Q: What is the target, and where does the binder sit?

A: It is a cyclic-phosphate processing Receiver domain-containing protein. An antibody Fv covers a largely helical surface mixing acidic and hydrophobic side chains.

Q: Here is the target sequence: MIMGYQLFLDDIRYPSKYYSTEMVLCRSYDEAVKYVEEHGIPEFISFDHDLGDTSDNEKTGYSFAKFLIDYMIDNGISTEFKYNIHSSNPVGADNIDSYLKAGFKYLRENM

And the starting Fv: VH: QVQLQESGPGLVKPSETLSLTCTVSGSLKRVTRLHWVRQPPGKGLEGLGVIGLFGETYYNSALMSRVTISKDNSKSQVSLKMSSLTAADTAVYYCARQKSLNRLAVWGQGTTVTVSS VL: DIQMTQSPSSLSASLGDRVTISCSASQGISGDLNWYQQKPDGTVKLLIYYASRLQSGVPSRFSGSGSGTDYTLTISSLQPEDIATYYCQQSDGDVVTFGGGTKLEIK

The two are predicted to dock like this:
């Protein structure tokens, strides 16, 4: 039986700045991926886009959004999670939002 | 438990078009990306291209003028067509399923194609 | 396309040896680097994905490491069934590319 949880993805900030509920804090793409693989898809995710400075091929909140949709499809999970994007990067935020909306539409229509 | 099976002709003549099919044992709708990869005799693995969830395709730049990948969800099949065959196209052809974190986790057994007159 | 350079092209080692195989990408690939084993019969099997993640059912003697452009596959104690050709492969771009392969033989 998988218990629901809420995930906050940000390399610097804390969930208490944005939310009054307890959240699982992940400081990197790698931490977030590991947590989902171990505990399943959260009920709610708050995304940052910029997760640290690497000038080459940085993993971002957008990368994590892509992972989540792939994971859901791989595992036949059609239950959508709720989300917010607390990033100040408007291009990154739009990319995350657009990708998740398209992925959820695919899941509703094909799963 | 998803399995992949390549099928097609074993022998084709130069200048002809190769048609191969990868049959997916489960629903193709659960396959986010499917790749075609070949291996000429005594040589390494060479990616040919990929087809994604929405039918989008990307091809190896050296081969893109000759290669077409398509899929039919109702038949759970992905097809490879390669035109203008030469002896250099003799190879074992594999299909492979991509899973999360961009891994090619499931491979077909491969099908041998010989291009000879 | 991202080019992958794999070394050595062939390797001979004794049972129980620690074996390392190297792979370099022509540009940084953010850990989107996988390792495959191809048995002499042509069967291809994923070993390691995302640089260091062990695929289900793969023995723990296999491990991967690296970042940016430089990656390594390690077999901690070589076993007879490890006779194979090993390939690295990047998935950072849309079109995947493979290293040239490393043929592993046992002395």
């Amino acid at each position: 039986m998988i218990m629901g949880y809420q995930l906050f993805l940000d390399d610097i900030r804390y969930p208490s700045k944005y939310y009054s509920t307890e959240m699982v804090l992940c400081r990197s793409y790698d931490e977030a991926v590991k947590y989902v693989e171990e505990h399943g898809i959260p009920e709610f995710i708050s995304f940052d886009h910029d997760l640290g400075d690497t000038s080459d091929n940085e993993k971002t909140g957008y990368s994590f959004a892509k992972f989540l949709i792939d994971y859901m499809i791989d595992n036949g999970i059609s239950t959508e999670f709720k989300y917010n994007i607390h990033s100040s990067n408007p291009v990154g935020a739009d990319n995350i939002d657009s990708y998740l909306k398209a992925g959820f539409k695919y899941l509703r229509e094909n799963m | 438990q998803v399995q992949l099976q390549e099928s097609g002709p074993g022998l084709v003549k130069p200048s002809e078009t190769l048609s191969l099919t990868c049959t997916v044992s489960g629903s193709l709708k659960r396959v986010t990306r499917l790749h075609w990869v070949r291996q000429p005799p005594g040589k390494g693995l060479e990616g040919l291209g990929v087809i994604g969830l929405f039918g989008e395709t990307y091809y190896n730049s050296a081969l893109m003028s000759r290669v077409t990948i398509s899929k039919d969800n109702s038949k759970s099949q992905v097809s490879l067509k390669m035109s203008s065959l030469t002896a250099a196209d003799t190879a074992v052809y594999y299909c492979a399923r991509q899973k999360s974190l961009n891994r090619l986790a499931v491979w077909g057994q491969g099908t041998t194609v010989t291009v000879s007159s | 396309d991202i080019q992958m350079t794999q070394s050595p092209s062939s390797l001979s080692a004794s049972l129980g040896d620690r074996v390392t195989i190297s792979c370099s990408a022509s540009q940084g690939i953010s850990g989107d680097l996988n390792w495959y084993q191809q048995k002499p019969d042509g069967t291809v099997k994923l070993l390691i994905y995302y640089a260091s993640r062990l695929q289900s059912g793969v023995p723990s003697r296999f491990s991967g490491s690296g970042s940016g452009t430089d990656y390594t596959l390690t077999i901690s104690s070589l076993q007879p069934e490890d006779i194979a050709t090993y390939y690295c492969q990047q998935s950072d771009g849309d079109v995947v590319t493979f290293g040239g392969g490393t043929k592993l033989e046992i002395k």

How should I read the comparisons?

A: Both the structures and the binding changes are computed, not measured. HC and LC mark the binder's heavy and light chains, each numbered sequentially. The starting Fv is the current lead until a mutant beats it.

Q: Does HC Ser100Asp + LC Tyr49Asn make this a weaker binder?

A: Yes, it is predicted to be far weaker. HC Ser100, in CDR-H3, hydrogen-bonds to target Asp74 and lies against Phe67 and Asp70, while framework LC Tyr49 grazes target Glu37. The mutant cannot be placed reliably, so repulsion between aspartates is only a plausible explanation.

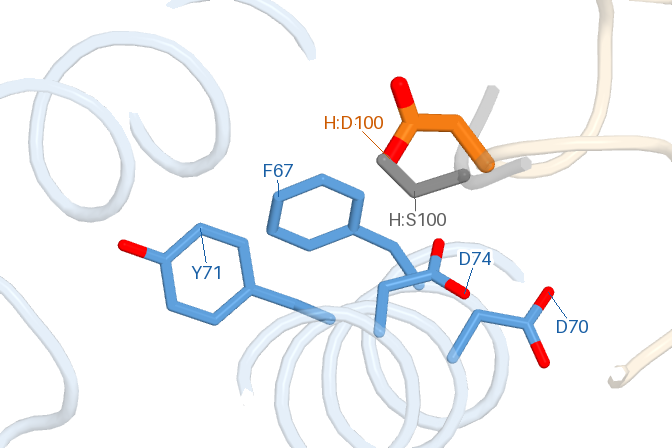
HC Ser100Asp is shown with target Phe67, Asp70 and Asp74, the old side chain gray, the new one orange and the target residues blue. These views use one predicted model apiece and draw its polar contacts as dashes; some don't hold up in repeat predictions, and the text doesn't count them.

Q: Does HC Lys99Met + HC Leu101Gly show enhanced affinity over the current lead?

A: No, predicted affinity is diminished. In CDR-H3, Leu101 rests against target Tyr29, Val33 and Phe67, whereas glycine only brushes Phe67, probably leaving a hydrophobic gap. Contact between HC position 99 and target Asp74 also fades.

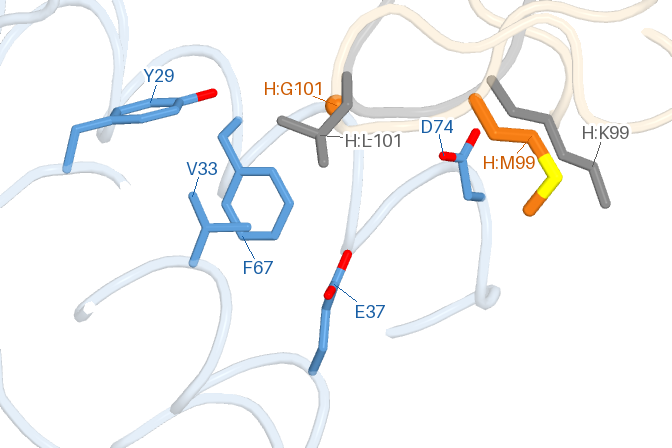
HC Lys99Met + HC Leu101Gly is shown with target Tyr29, Val33, Phe67 and Asp74.

Q: Is complex formation favoured or disfavoured by HC Val31Ile + HC Lys99Met?

A: Favoured, in the prediction, and this becomes the current lead. HC Met99 touches target Asp74 as lysine does, and neither residue at CDR-H1 position 31 steadily meets the target. The contacts don't explain the gain.

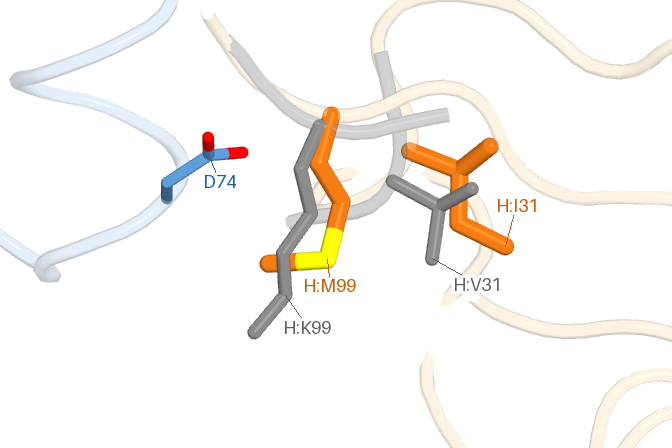
HC Val31Ile + HC Lys99Met is shown with target Asp74.

Q: Should I expect HC Phe54Tyr + LC Tyr50Leu to leave binding intact, or change it?

A: Expect a large change for the worse. HC Phe54, in CDR-H2, contacts target Ala102 and Tyr106. LC Tyr50, in CDR-L2, meets target Tyr29 and hydrogen-bonds to Asp30, a bond leucine's side chain cannot make. Without a dependable structure, either replacement could be responsible.

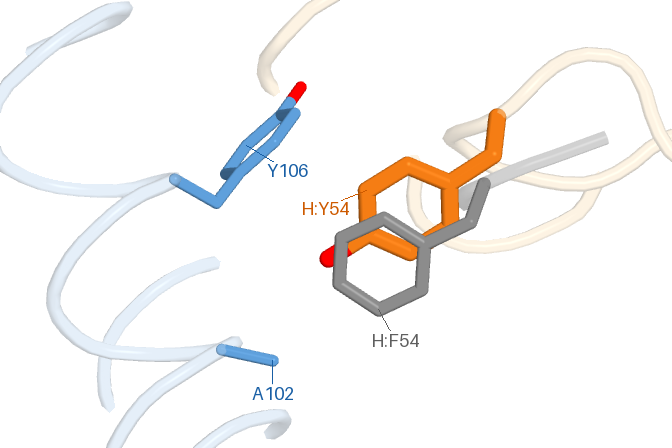
HC Phe54Tyr is shown with target Ala102 and Tyr106.

Q: Does HC Phe54Lys + LC Ser30Phe weaken binding?

A: Yes, predicted binding is much weaker. Lysine puts a charge at an aromatic contact, and phenylalanine removes the CDR-L1 hydroxyl that bonds to target Ser55 and the Asn57 backbone. Both may hurt, but the mutant's placement is uncertain.

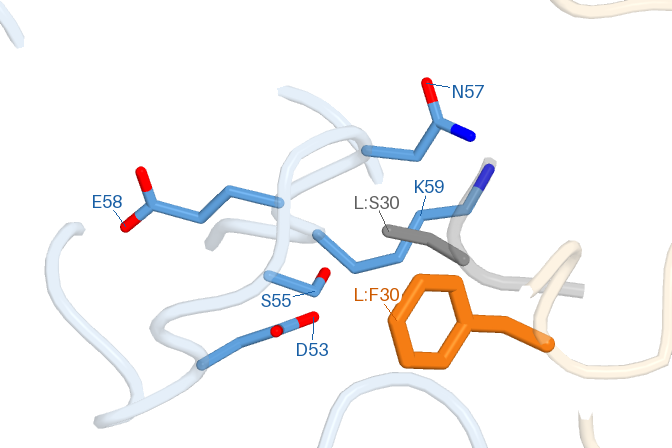
LC Ser30Phe is shown with target Ser55, Asn57 and Lys59.

Q: Does HC Arg97Asn + HC Ser100Glu enhance affinity?

A: No, modelled affinity falls sharply. HC Asn97 loses arginine's salt bridge to target Asp74. HC Glu100 reaches target Tyr71 but brings negative charge close to Asp74, so both replacements probably spoil the charge match.

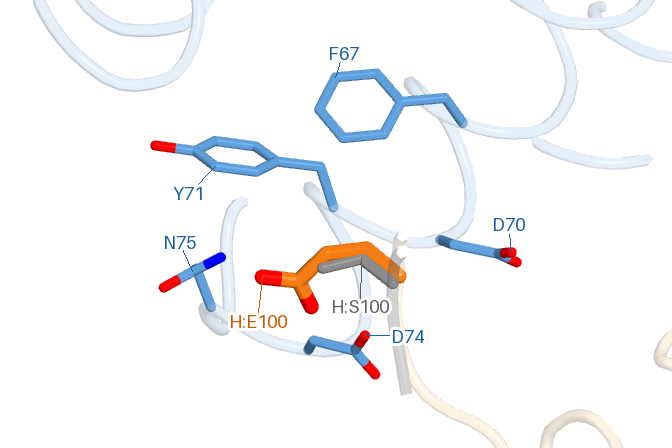
HC Ser100Glu is shown with target Asp70, Tyr71 and Asp74.

Q: Does HC Ser100Arg + LC Ser30Ala favour or disfavour the complex?

A: It is predicted to favour it, and becomes the current lead. HC Arg100 forms salt bridges with target Glu37 and Asp74 and adds contact with Tyr71, while LC Arg53 loses its own bridge to Glu37. LC Ala30 gives up serine's hydrogen bonds but sits against target Asn57 and Lys59. Better charge pairing may help, though neither replacement is tested alone.

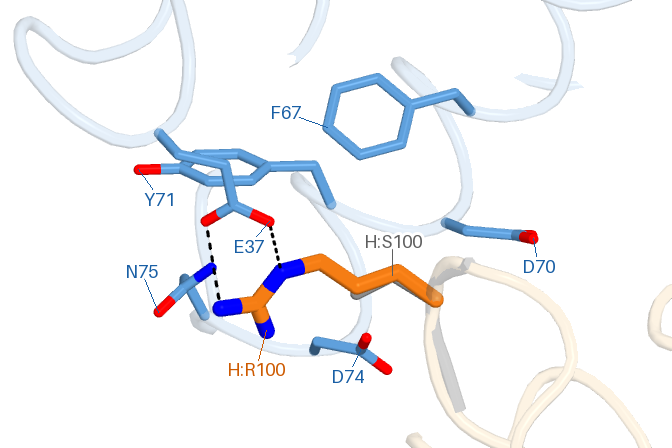
HC Ser100Arg is shown with target Glu37, Tyr71 and Asp74.

Q: Should HC Arg100Pro + LC Tyr50Ile preserve binding or change it?

A: Change it for the worse, by prediction. HC Pro100 still touches target Phe67, Asp70 and Asp74 but lacks arginine's salt bridges. LC Ile50 loses tyrosine's hold on target Tyr29 and Asp30.

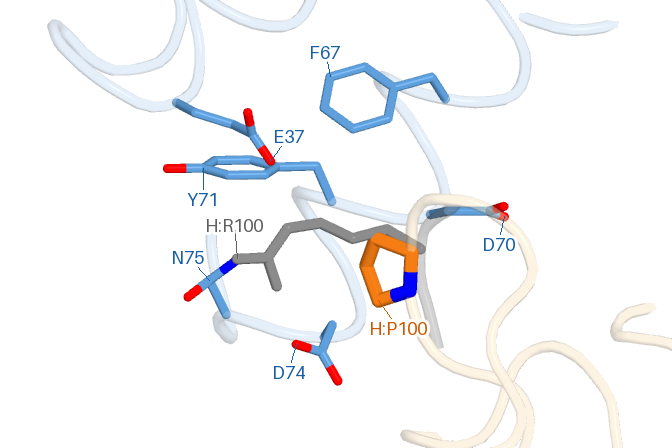
HC Arg100Pro is shown with target Glu37, Phe67, Asp70 and Asp74.

Q: Does HC Arg30Lys + HC Arg100Ser make a weaker binder?

A: Yes, weaker as modelled. HC Ser100 hydrogen-bonds to target Asp74 but cannot supply the salt bridges. In CDR-H1, Arg30 leans on target Met111, which lysine merely skims. Either loss could matter.

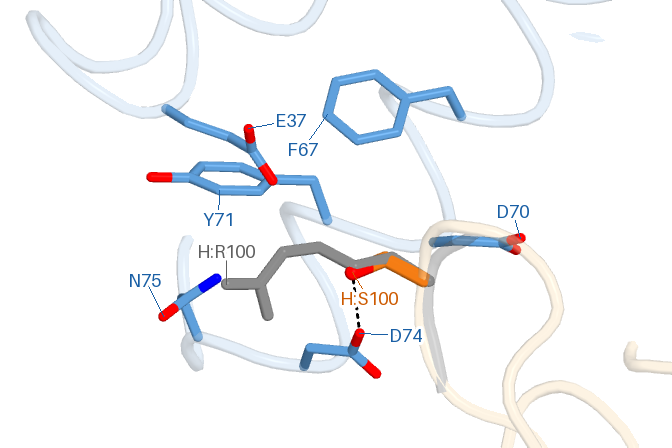
HC Arg100Ser is shown with target Glu37 and Asp74.

Q: Does HC Arg30Lys + HC Leu101Phe improve on the current lead's affinity?

A: No, computed affinity is greatly diminished. A phenyl ring may be too bulky for leucine's place against target Val33 and Phe67, but no trustworthy structure emerges to separate that from the lysine's effect.

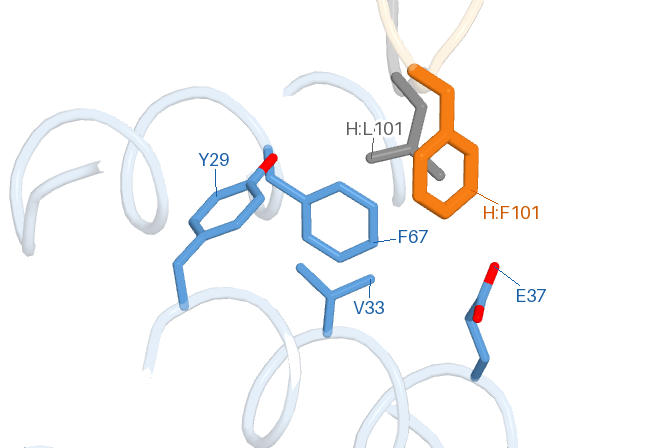
HC Leu101Phe is shown with target Tyr29, Val33 and Phe67.

Q: Is complex formation favoured or disfavoured by HC Thr32Gly + HC Asn102Gly?

A: Favoured, as computed, making this the current lead. HC Gly32 trades threonine's contacts with target Asp70 and Ile73 for a backbone hydrogen bond to Tyr106, while HC Lys29 loses its bond to that tyrosine. HC Arg33 gains one to target Tyr99. HC position 102 has no steady contact either way. The glycines may let the loops settle differently.

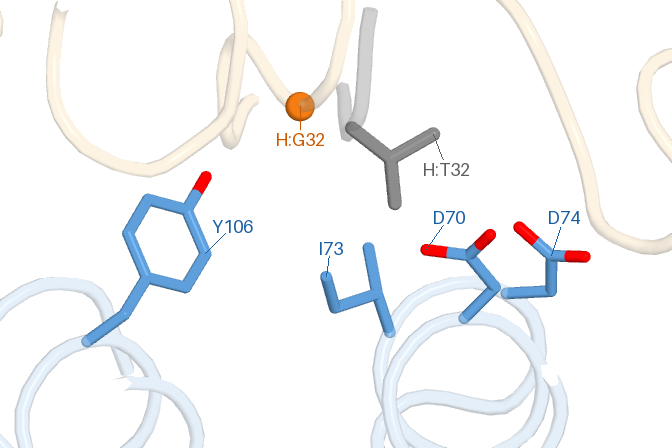
HC Thr32Gly is shown with target Asp70, Ile73 and Tyr106.

Q: Should I expect HC Leu28Ile + HC Phe54His to leave binding intact?

A: No, expect it to be far worse. HC Leu28 only grazes target Gly76, while HC Phe54 now lies across target Tyr99, Ala102 and Gly103. The more polar histidine may suit that patch poorly, although the mutant's contacts are uncertain.

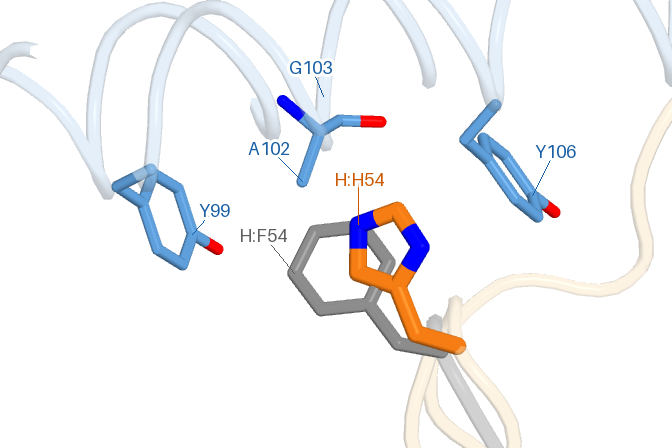
HC Phe54His, laid onto the earlier design's pose, is shown with target Tyr99, Ala102 and Gly103.

Q: Does LC Gln27Leu + LC Tyr50His weaken binding?

A: No, predicted binding is about the same, and the current lead stays. LC His50 loses contact with target Lys59 but keeps the hydrogen bond to Asp30, and LC Asp92 gains a salt bridge to that lysine, perhaps compensating. LC Leu27 gives up only a faint touch on target Asn57.

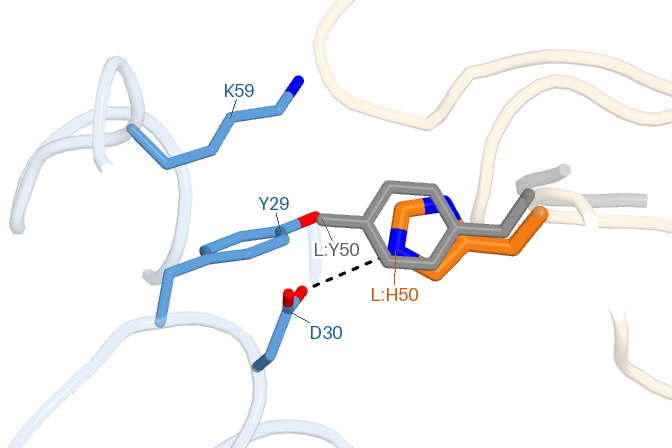
LC Tyr50His is shown with target Tyr29, Asp30 and Lys59.

Q: Does HC Arg33Ile + LC Tyr50Trp show enhanced affinity?

A: No, predicted affinity is much lower. HC Ile33 loses arginine's salt bridge to target Asp70 and hydrogen bond to Tyr99. LC Trp50 spreads over target Tyr29, Asp30, Val33 and Lys34 but drops the Asp30 hydrogen bond. Extra packing apparently cannot repay these polar losses.

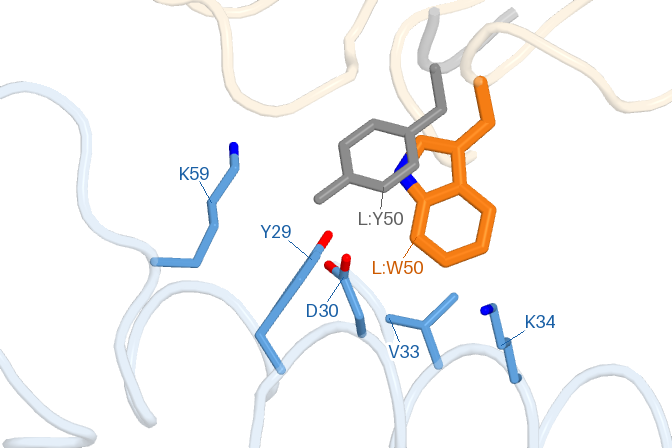
LC Tyr50Trp is shown with target Tyr29, Asp30, Val33 and Lys34.

Q: Does HC Leu101Asp + LC Ala30Asn favour or disfavour the complex?

A: It is predicted to disfavour it strongly. Aspartate probably suits leucine's hydrophobic site on target Tyr29, Val33 and Phe67 badly, and asparagine enlarges a side chain beside target Asn57. No reliable arrangement emerges to confirm either effect.

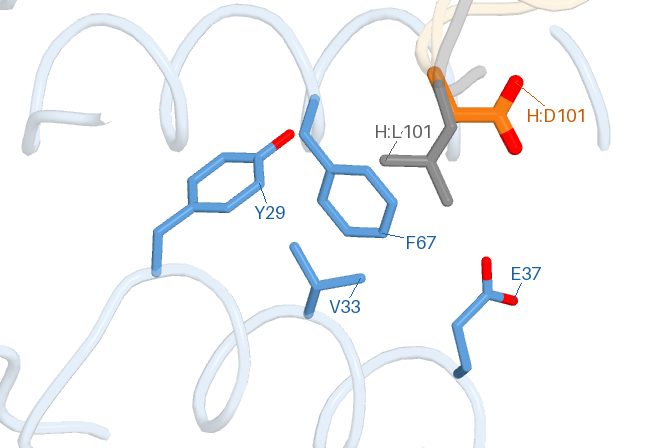
HC Leu101Asp, laid onto the earlier design's pose, is shown with target Tyr29, Val33 and Phe67.

Q: Should HC Phe54Glu + LC Tyr50Met leave binding intact, or change it?

A: Expect a large change for the worse. Glutamate replaces the ring covering target Tyr99, Ala102 and Gly103 with a charge, and methionine lacks the hydroxyl that bonds to target Asp30. Both are plausible causes, but how this mutant sits is unresolved.

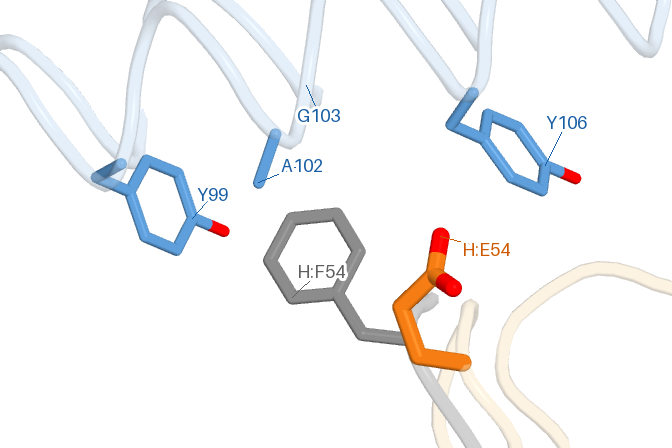
HC Phe54Glu is shown with target Tyr99, Ala102 and Gly103.

Q: Which design comes out best overall?

A: The one carrying HC Val31Ile + HC Thr32Gly + HC Lys99Met + HC Ser100Arg + HC Asn102Gly + LC Ser30Ala. It is predicted to bind far better than the start, with a confidently modelled interface.

Its sequence is: VH: QVQLQESGPGLVKPSETLSLTCTVSGSLKRIGRLHWVRQPPGKGLEGLGVIGLFGETYYNSALMSRVTISKDNSKSQVSLKMSSLTAADTAVYYCARQMRLGRLAVWGQGTTVTVSS VL: DIQMTQSPSSLSASLGDRVTISCSASQGIAGDLNWYQQKPDGTVKLLIYYASRLQSGVPSRFSGSGSGTDYTLTISSLQPEDIATYYCQQSDGDVVTFGGGTKLEIK

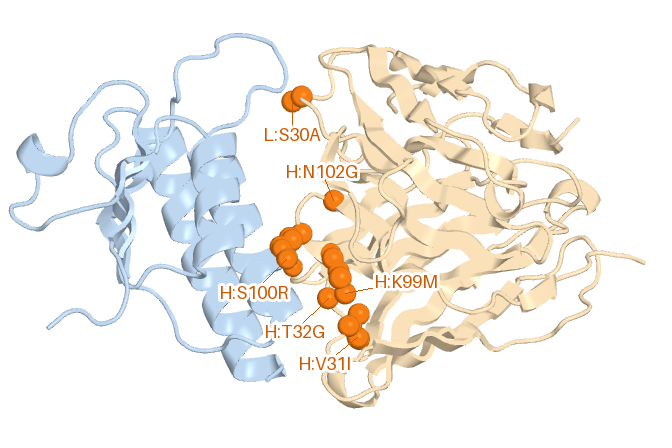
The whole final complex is shown with the target pale blue, the binder pale orange and side chains that differ from the start as orange spheres.

Q: What does this target want from a binder?

A: The replacements come in pairs, so individual preferences are inferences. The predictions favour positive charge facing target Glu37, Asp70 and Asp74, supplied by HC Arg33, Arg97 and Arg100. They favour hydrophobic side chains alongside: HC Leu101 on target Tyr29, Val33 and Phe67, and HC Phe54 on target Tyr99, Ala102 and Gly103. LC position 50 appears to need a hydrogen-bond partner for target Asp30, such as tyrosine or histidine, and glycines at HC positions 32 and 102 help as a pair.

The predictions argue against acids at HC positions 100 and 101, removing those arginines, or shrinking or enlarging HC Leu101. They also discourage polar or charged substitutes for HC Phe54.